# Mutating a helical minibinder against the chaperone FliS

The target, the flagellar secretion chaperone FliS from Gammaproteobacteria: MSYSAGRATQAYASVGAQSQVSAASPHRLIQLLMDGALARLAIAKGHMQRREVPQKVTAVNRTMSIIDGLRMSLDHSIDSSMSDNLENLYDYMNRRLLLANINNDIGGLDEVSSLLRELKEAWDAIPSGLQGADSNSESLTAVTM

The starting binder, 63 residues long: MFKKLLKRFKRYAKSNDDDDDDDDEELKKMLREYFSITLKGLEEKIKKDPEFAAFFKKLLEDL

In silico complex, binder last:
Amino acid sequence: MSYSAGRATQAYASVGAQSQVSAASPHRLIQLLMDGALARLAIAKGHMQRREVPQKVTAVNRTMSIIDGLRMSLDHSIDSSMSDNLENLYDYMNRRLLLANINNDIGGLDEVSSLLRELKEAWDAIPSGLQGADSNSESLTAVTM
Amino acid sequence: MFKKLLKRFKRYAKSNDDDDDDDDEELKKMLREYFSITLKGLEEKIKKDPEFAAFFKKLLEDL
Repeated sequence: MSYSAGRATQAYASVGAQSQVSAASPHRLIQLLMDGALARLAIAKGHMQRREVPQKVTAVNRTMSIIDGLRMSLDHSIDSSMSDNLENLYDYMNRRLLLANINNDIGGLDEVSSLLRELKEAWDAIPSGLQGADSNSESLTAVTM
Repeated sequence: MFKKLLKRFKRYAKSNDDDDDDDDEELKKMLREYFSITLKGLEEKIKKDPEFAAFFKKLLEDL
């Protein structure tokens, strides 16, 4: 077992999610959340189509929590109109999801998925020099102090 | 501002054939620039606010 990988991996294997937060760049963290929200919307749509109500509600609620996390990542200290517009967009998305959940409205799920895909496209288009790109599984300092 | 931003995002999602393509590219550019600026602020907040960091860790664990 090598000292550089085996000890750290075995000691913290059970805390893998914590290591991902510590090792992931802020850019990667938001990508994971956006992808996670899109995946949960697809899951919710499937459950809605199959009338599996508890599973649908769980998936929609998880999506709304992720969107609230995306809202909290906004930087209002910039005091930009874009911050206000995005916060309003995220609030709209969660209101739309709430109504879609109550009314079993697949169109509402599809609308929020389309909005998230557009946001993700812009997020993914950030130049790689600004992303801190080495924060995957091998970087020791990508998100460290 | 919100209604204009929402209209742009809905148009992309629904593949509308609106003739405001130059405005759409400007919105995409503005959005990308805003997100680029927020990356540094997000990095600092995760490092300096343990409750914020814990919130995001919980979201990732629940994925």

The site was a largely helical, hydrophobic surface. The binder's first helix lay against target L89, Y92 and L115, its second ran past target L86, W123 and P26, and its third covered target L33, I66 and M72. All structures and outcomes here came from computation, not experiment. Each round mutated the parent sequence, the best design up to that point, and was compared with it.

## Round 1: K10E, L42E, F55Y, L59V

Binder K10 bonded to target Y92 and E111, and L42 touched target P26, I30 and S73. In the third helix, F55 covered target G69 and M72, and L59 met target L33, S65 and I66. The variant ranked far worse and could not be placed reliably. Putting carboxylates beside an acid and in a greasy patch may have hurt, though no mutation was isolated.

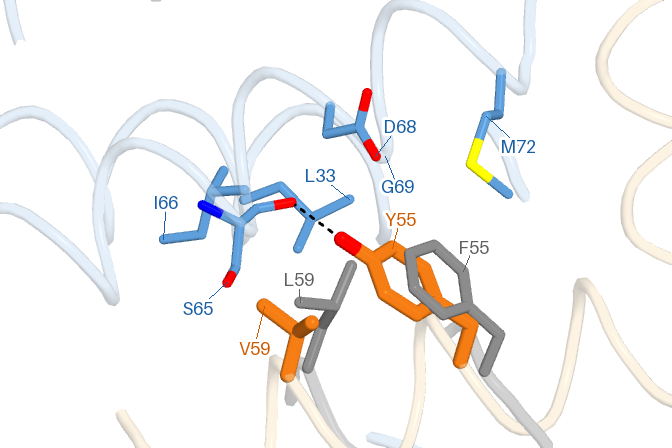
F55Y and L59V near target L33, I66, G69 and M72, with old side chains gray, new ones orange and target residues blue. Here and below, any dashes link polar atoms that lie close in one sampled model; some don't hold up in repeat predictions, and the text doesn't count them.

## Round 2: F2W, M30V, L39T, L60V

Binder F2 lay against target N85, N88, L89 and Y92, and M30 against target M82. L39 touched target P26, H27, W123 and I126, while L60 reached target V21, L29, L32 and L33. Together these mutations ranked better and were carried forward.

The binder shifted. W2 met target A125 in this model, V30 only grazed target M82, T39 kept target P26 and W123, and V60 kept target L29. Binder E33 gained a hydrogen bond to target S80. Three smaller side chains may have let the helices reseat, but the credit belonged to the set.

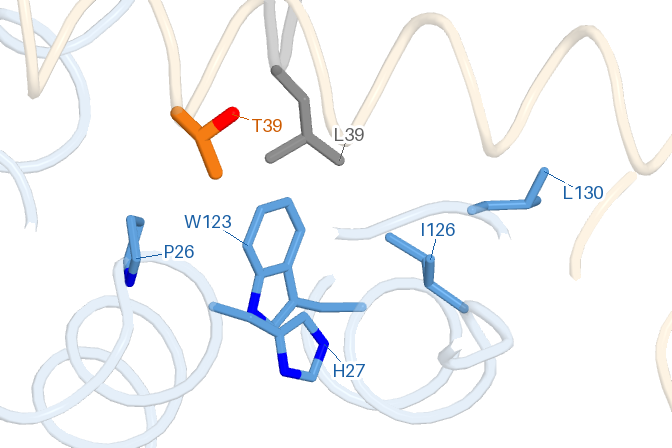
L39T beside target P26, H27, W123 and I126.

## Round 3: V60N

Binder V60, in the third helix, rested on target L29. With asparagine there, predicted binding was far weaker. N60 touched target V21 instead, and binder K45 lost its hydrogen bond to the target M72 backbone. An amide was probably a poor partner for this nonpolar patch.

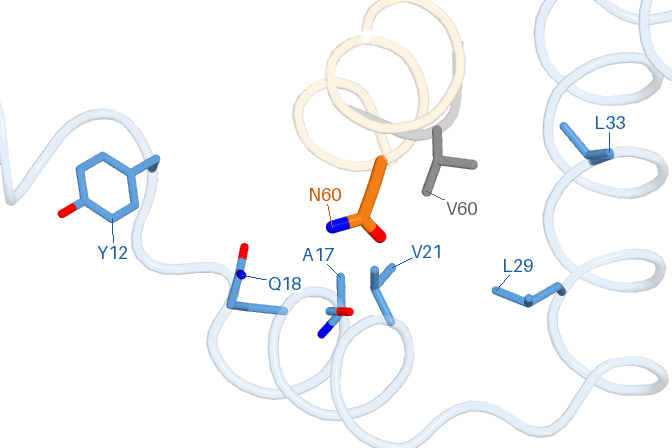
V60N near target V21, L29 and L33.

## Round 4: R8L, F35G, L42V

Binder R8 formed a salt bridge with target E118. In the second helix, F35 contacted target H27, W123, I126 and Q131, and L42 lay against target S73, sharing a backbone hydrogen bond. This combination ranked far worse and gave no dependable pose. Losing a charge pair, an aromatic ring and some aliphatic reach at once left the cause unresolved.

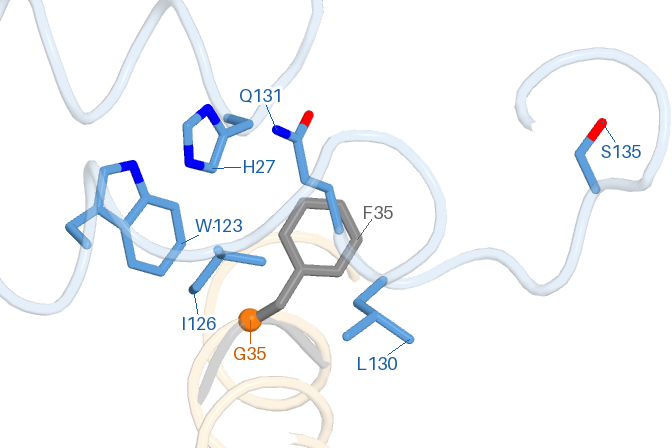
F35G by target H27, W123, I126 and Q131.

## Round 5: I37L

In the second helix, binder I37 fitted against target L74, M82 and S83 and made a backbone hydrogen bond with target D75. Its isomer ranked worse. The pose moved, L37 touched target I78 instead, and binder E33 lost target S80 and M82. With volume unchanged, isoleucine's branching pattern seemed to matter.

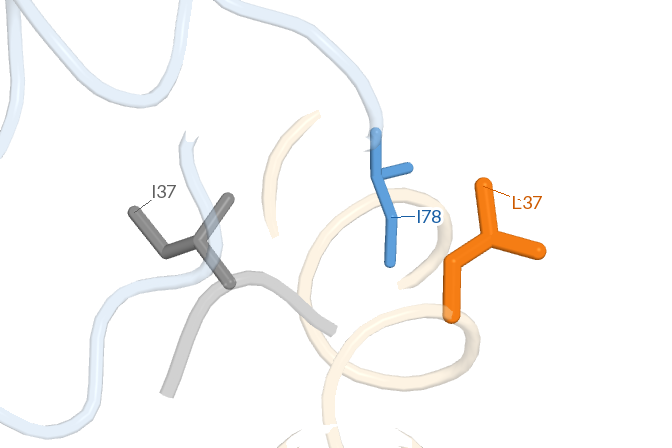
I37L by target I78, with the old binder superimposed on the new pose.

## Round 6: F9M

Binder F9, in the first helix, leaned on target M82 and L119. The methionine variant was predicted to bind more weakly. M9 only brushed target L119 and A122, suggesting that a flexible chain filled this space less well than a broad ring.

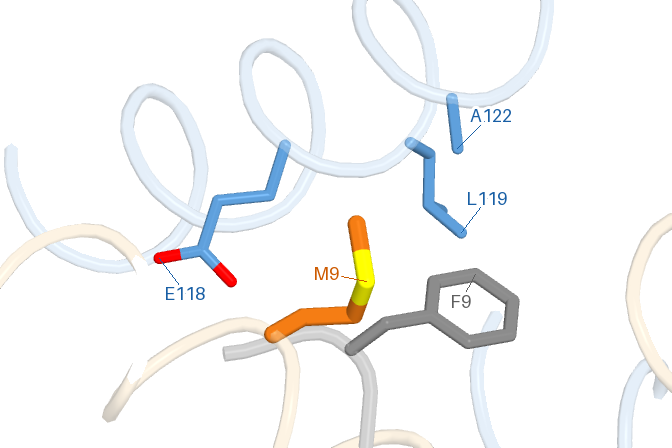
F9M near target E118, L119 and A122, with the old binder overlaid on the new pose.

## Round 7: K14E, R32E, G41N

All three binder positions were peripheral: K14 grazed target S81 and N85, R32 target L130, and G41 target S73, L74 and D75. The result ranked far worse.

Neither glutamate found a steady partner. N41 hydrogen-bonded to the backbone of target M72 and L74, but binder L42 lost its backbone bond to target S73 and F9 left target L119. The new bonds may have displaced better contacts, or the charge reversals may have been costly against an acidic target.

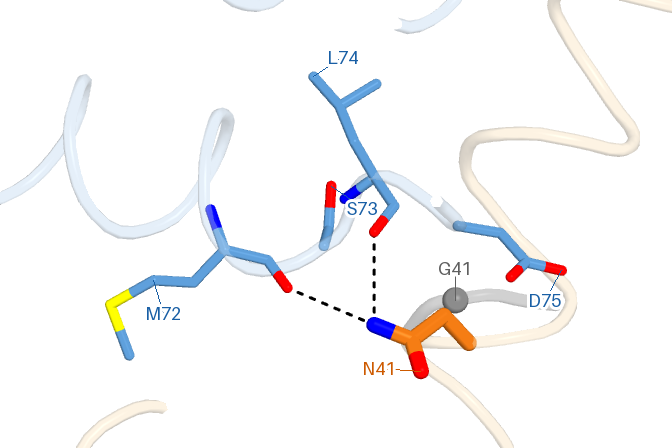
G41N alongside target M72, S73, L74 and D75.

## Round 8: T38H

Binder T38 pointed from the second helix toward target I30 and W123. Histidine was predicted to bind more tightly, and it joined the parent sequence. H38 kept both contacts, added target L74 and Y90, and hydrogen-bonded to the tyrosine. The imidazole apparently filled spare room while satisfying a polar group in an otherwise hydrophobic pocket.

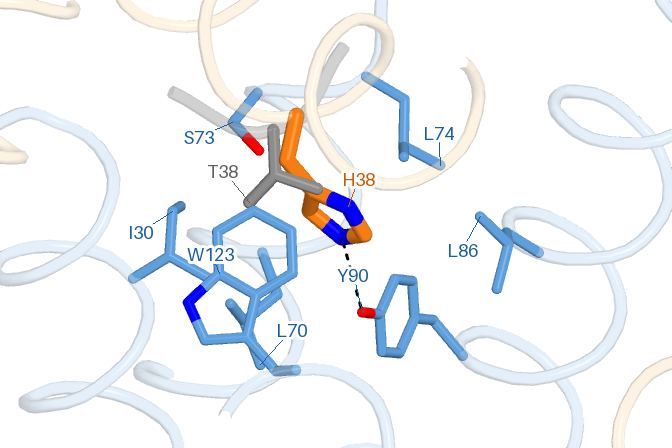
T38H among target I30, L74, Y90 and W123.

## Round 9: F56L

Binder F56, in the third helix, spanned target L29 and L33. Leucine ranked far worse. It retained only target L33, and binder L5 lost target L86 elsewhere. Hydrophobicity alone seemed insufficient, since bridging both leucines probably took the ring's reach.

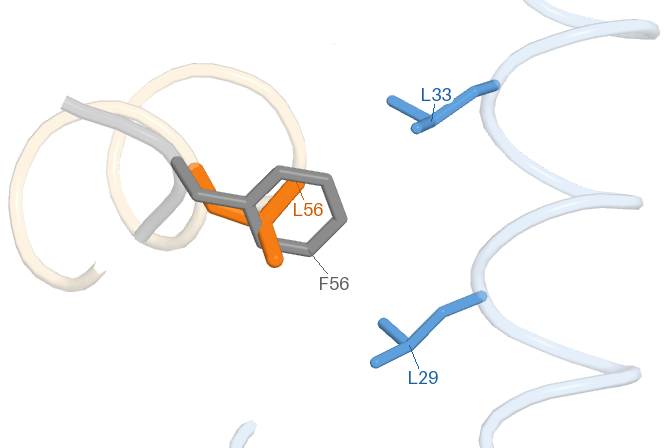
F56L against target L29 and L33.

## Round 10: A13G, E33A, Y34V, T39N

Binder A13 skimmed target E121 and A125, and E33 engaged target S80 and M82. Y34 sat among target L86, A122 and W123, hydrogen-bonded to the target L119 backbone, while T39 touched target P26 and W123. Predicted binding was far weaker, and no convincing complex emerged. Removing the large ring at position 34 was a plausible cause, although the other mutations could have contributed.

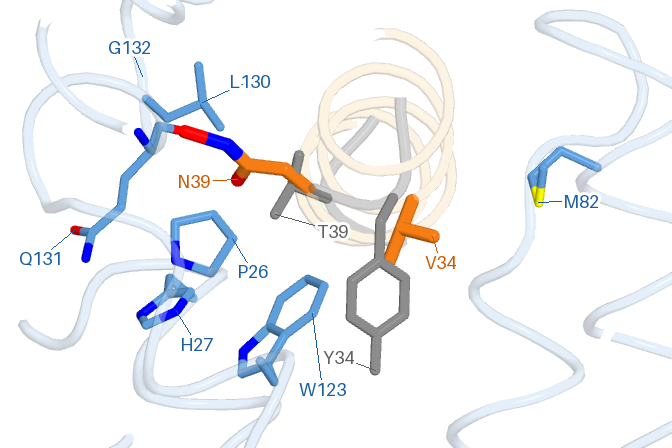
Y34V and T39N near target P26, H27, M82 and W123.

## Round 11: F35G

This time binder F35, which lay across target H27, W123, I126 and Q131, was mutated alone. The design ranked worse. G35 made only glancing contact with target W123 and I126, and the first helix's packing changed. Glycine probably cost both buried surface and helix stability.

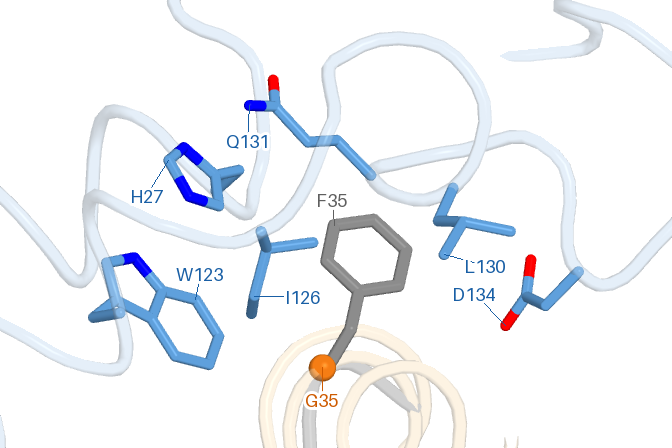
F35G facing target H27, W123, I126 and Q131.

## Round 12: K45L

Binder K45, in the second helix, rested against target M72. Substituting leucine weakened predicted binding. L45 scarcely reached target M72 and S73, and binder H38 stopped packing against target Y90. Lysine likely suited this edge because it could lie along the methionine and offer its amine to the backbone.

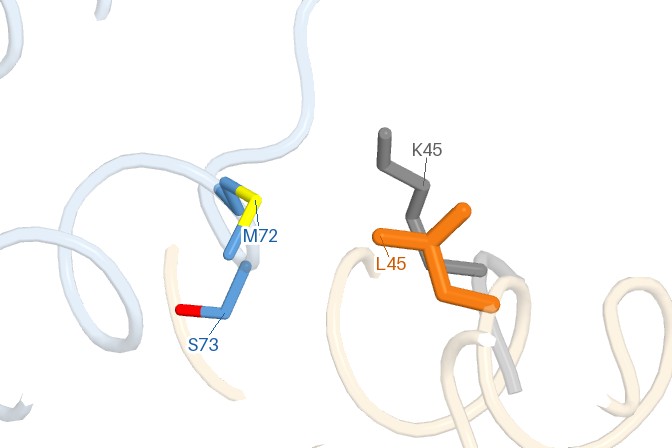
K45L next to target M72 and S73.

## Round 13: M1S, K10R, Y34F

Binder M1 had no steady partner, and K10 now paired with target E118. Y34 contacted target L86, A122 and W123 and bonded to the target L119 backbone. The triple mutant ranked better and became the parent sequence.

S1 grazed target N85, and R10 preserved the salt bridge. F34 gave up the hydrogen bond but added packing on target M82 and L119. Binder H38 lost packing on target Y90 while keeping its hydrogen bond. Shedding the hydroxyl may have seated the ring at 34 more snugly, but that mutation was never tested alone.

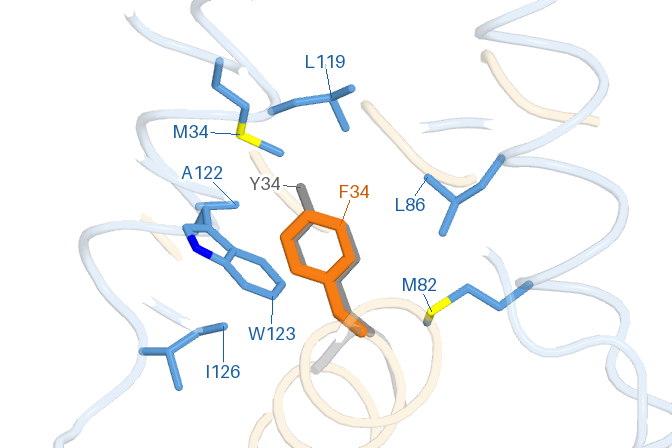
Y34F among target M82, L86, L119, A122 and W123.

## Round 14: L6Y, H38F, E43M

Binder L6 touched target L89 and L119. H38 occupied the pocket of target I30, L74, L86 and W123, bonded to target Y90, while E43 touched target P26 and bonded to target S137. These mutations ranked far worse.

Y6 made no lasting contact, and binder W2 lost target N85 and N88. F38 filled the pocket and M43 kept target P26, but both hydrogen bonds vanished. Their loss, a disturbed first helix, or both could explain the drop.

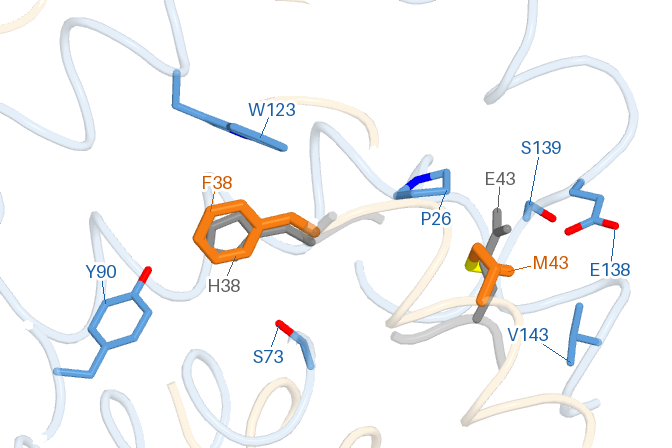
H38F and E43M near target P26, S73, Y90 and W123.

## Round 15: H38F, E43D, F56L, K57E

Binder H38 and E43 held their hydrogen bonds to target Y90 and S137, F56 covered target L29 and L33, and K57 touched target V143. The variant was predicted to bind far more weakly.

In a shifted pose, F38 met target S73, L74 and W123, and D43 touched target P26, both without their hydrogen bonds. L56 and E57 lay by target V21. F56L had already been very costly alone, so the others' shares were unclear.

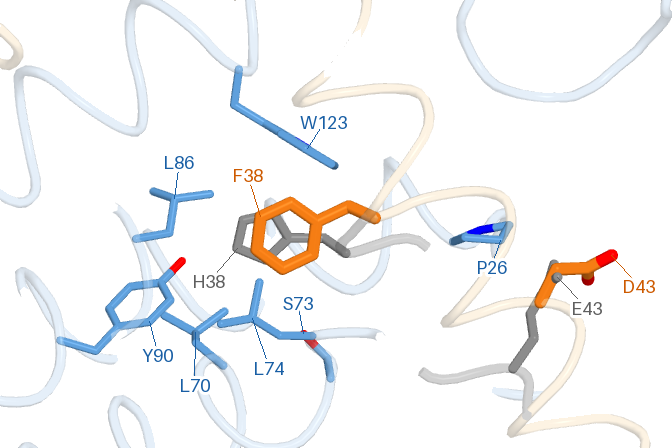
H38F and E43D around target P26, L74, Y90 and W123.

## Round 16: E61N

Binder E61, late in the third helix, had no consistent target contact. Asparagine left the ranking about the same, and the parent sequence was retained. N61 merely skimmed target A17 and Q18, as suited a position on the fringe of the interface.

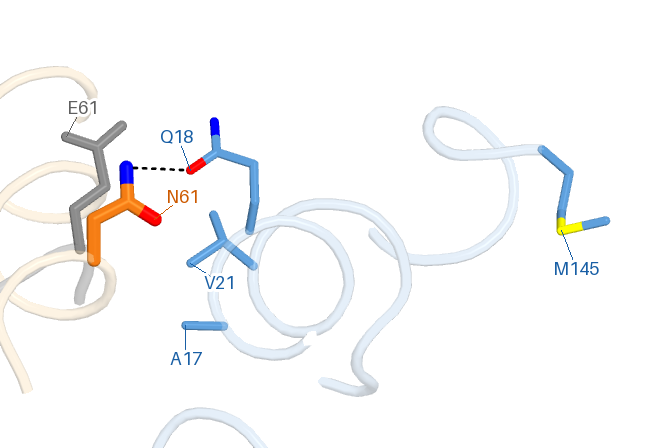
E61N near target A17 and Q18.

## Round 17: L6H, E33R, P50N

Binder L6 nestled against target L89 and L119, E33 bonded to target S80 and touched target M82, and P50 had no steady partner. The mutant ranked far worse.

H6 turned to target E118, and binder R10 lost its salt bridge there. R33 paired with target D79 in place of the serine bond, while N50 still lacked a partner. As in round 14, a more polar ring at position 6 accompanied lost hydrophobic packing, making it a suspect but not a proven cause.

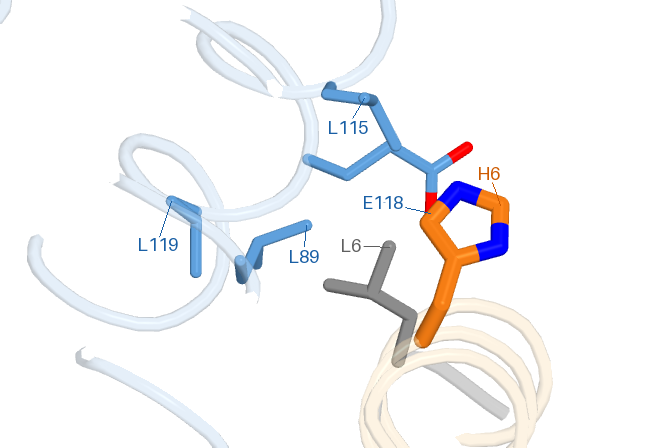
L6H beside target L89, L115, E118 and L119.

## What FliS wants from a binder

The best design came from round 13 and carried M1S, F2W, K10R, M30V, Y34F, T38H, L39T and L60V. It ranked far better than the start, with a confidently predicted interface.

Its sequence: SWKKLLKRFRRYAKSNDDDDDDDDEELKKVLREFFSIHTKGLEEKIKKDPEFAAFFKKLVEDL

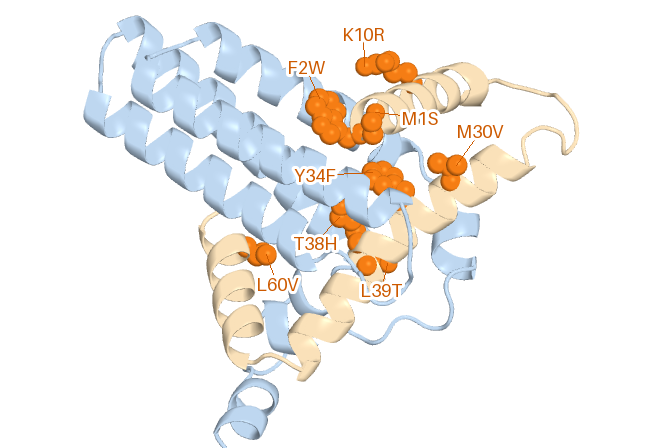
The final complex, with the target pale blue, the binder pale orange and side chains that differ from the start as orange spheres.

The predictions favored well-fitted hydrophobic side chains on all three helices. Single mutations supported phenylalanine at binder 9 against target L119, at 35 against target W123 and I126, and at 56 across target L29 and L33. They also supported isoleucine at 37 by target L74 and M82, and valine over asparagine at 60. Binder W2, L6 and F34 covered the surface around target L86, L89 and L119, though their evidence came from grouped mutations. In the final model W2 lay by target L89, Y92 and L115.

The clearest isolated gain was histidine at binder 38, which filled a pocket and hydrogen-bonded to target Y90. At the edges, the favored design placed lysine 45 by target M72, a positive charge at 10 by target E118, and glutamates 33 and 43 by target S80 and S137.

The predictions argued against shrinking the phenylalanines, making hydrophobic contacts polar, or assuming that isoleucine and leucine were interchangeable. New hydrogen bonds or salt bridges did not rescue designs that lost established contacts.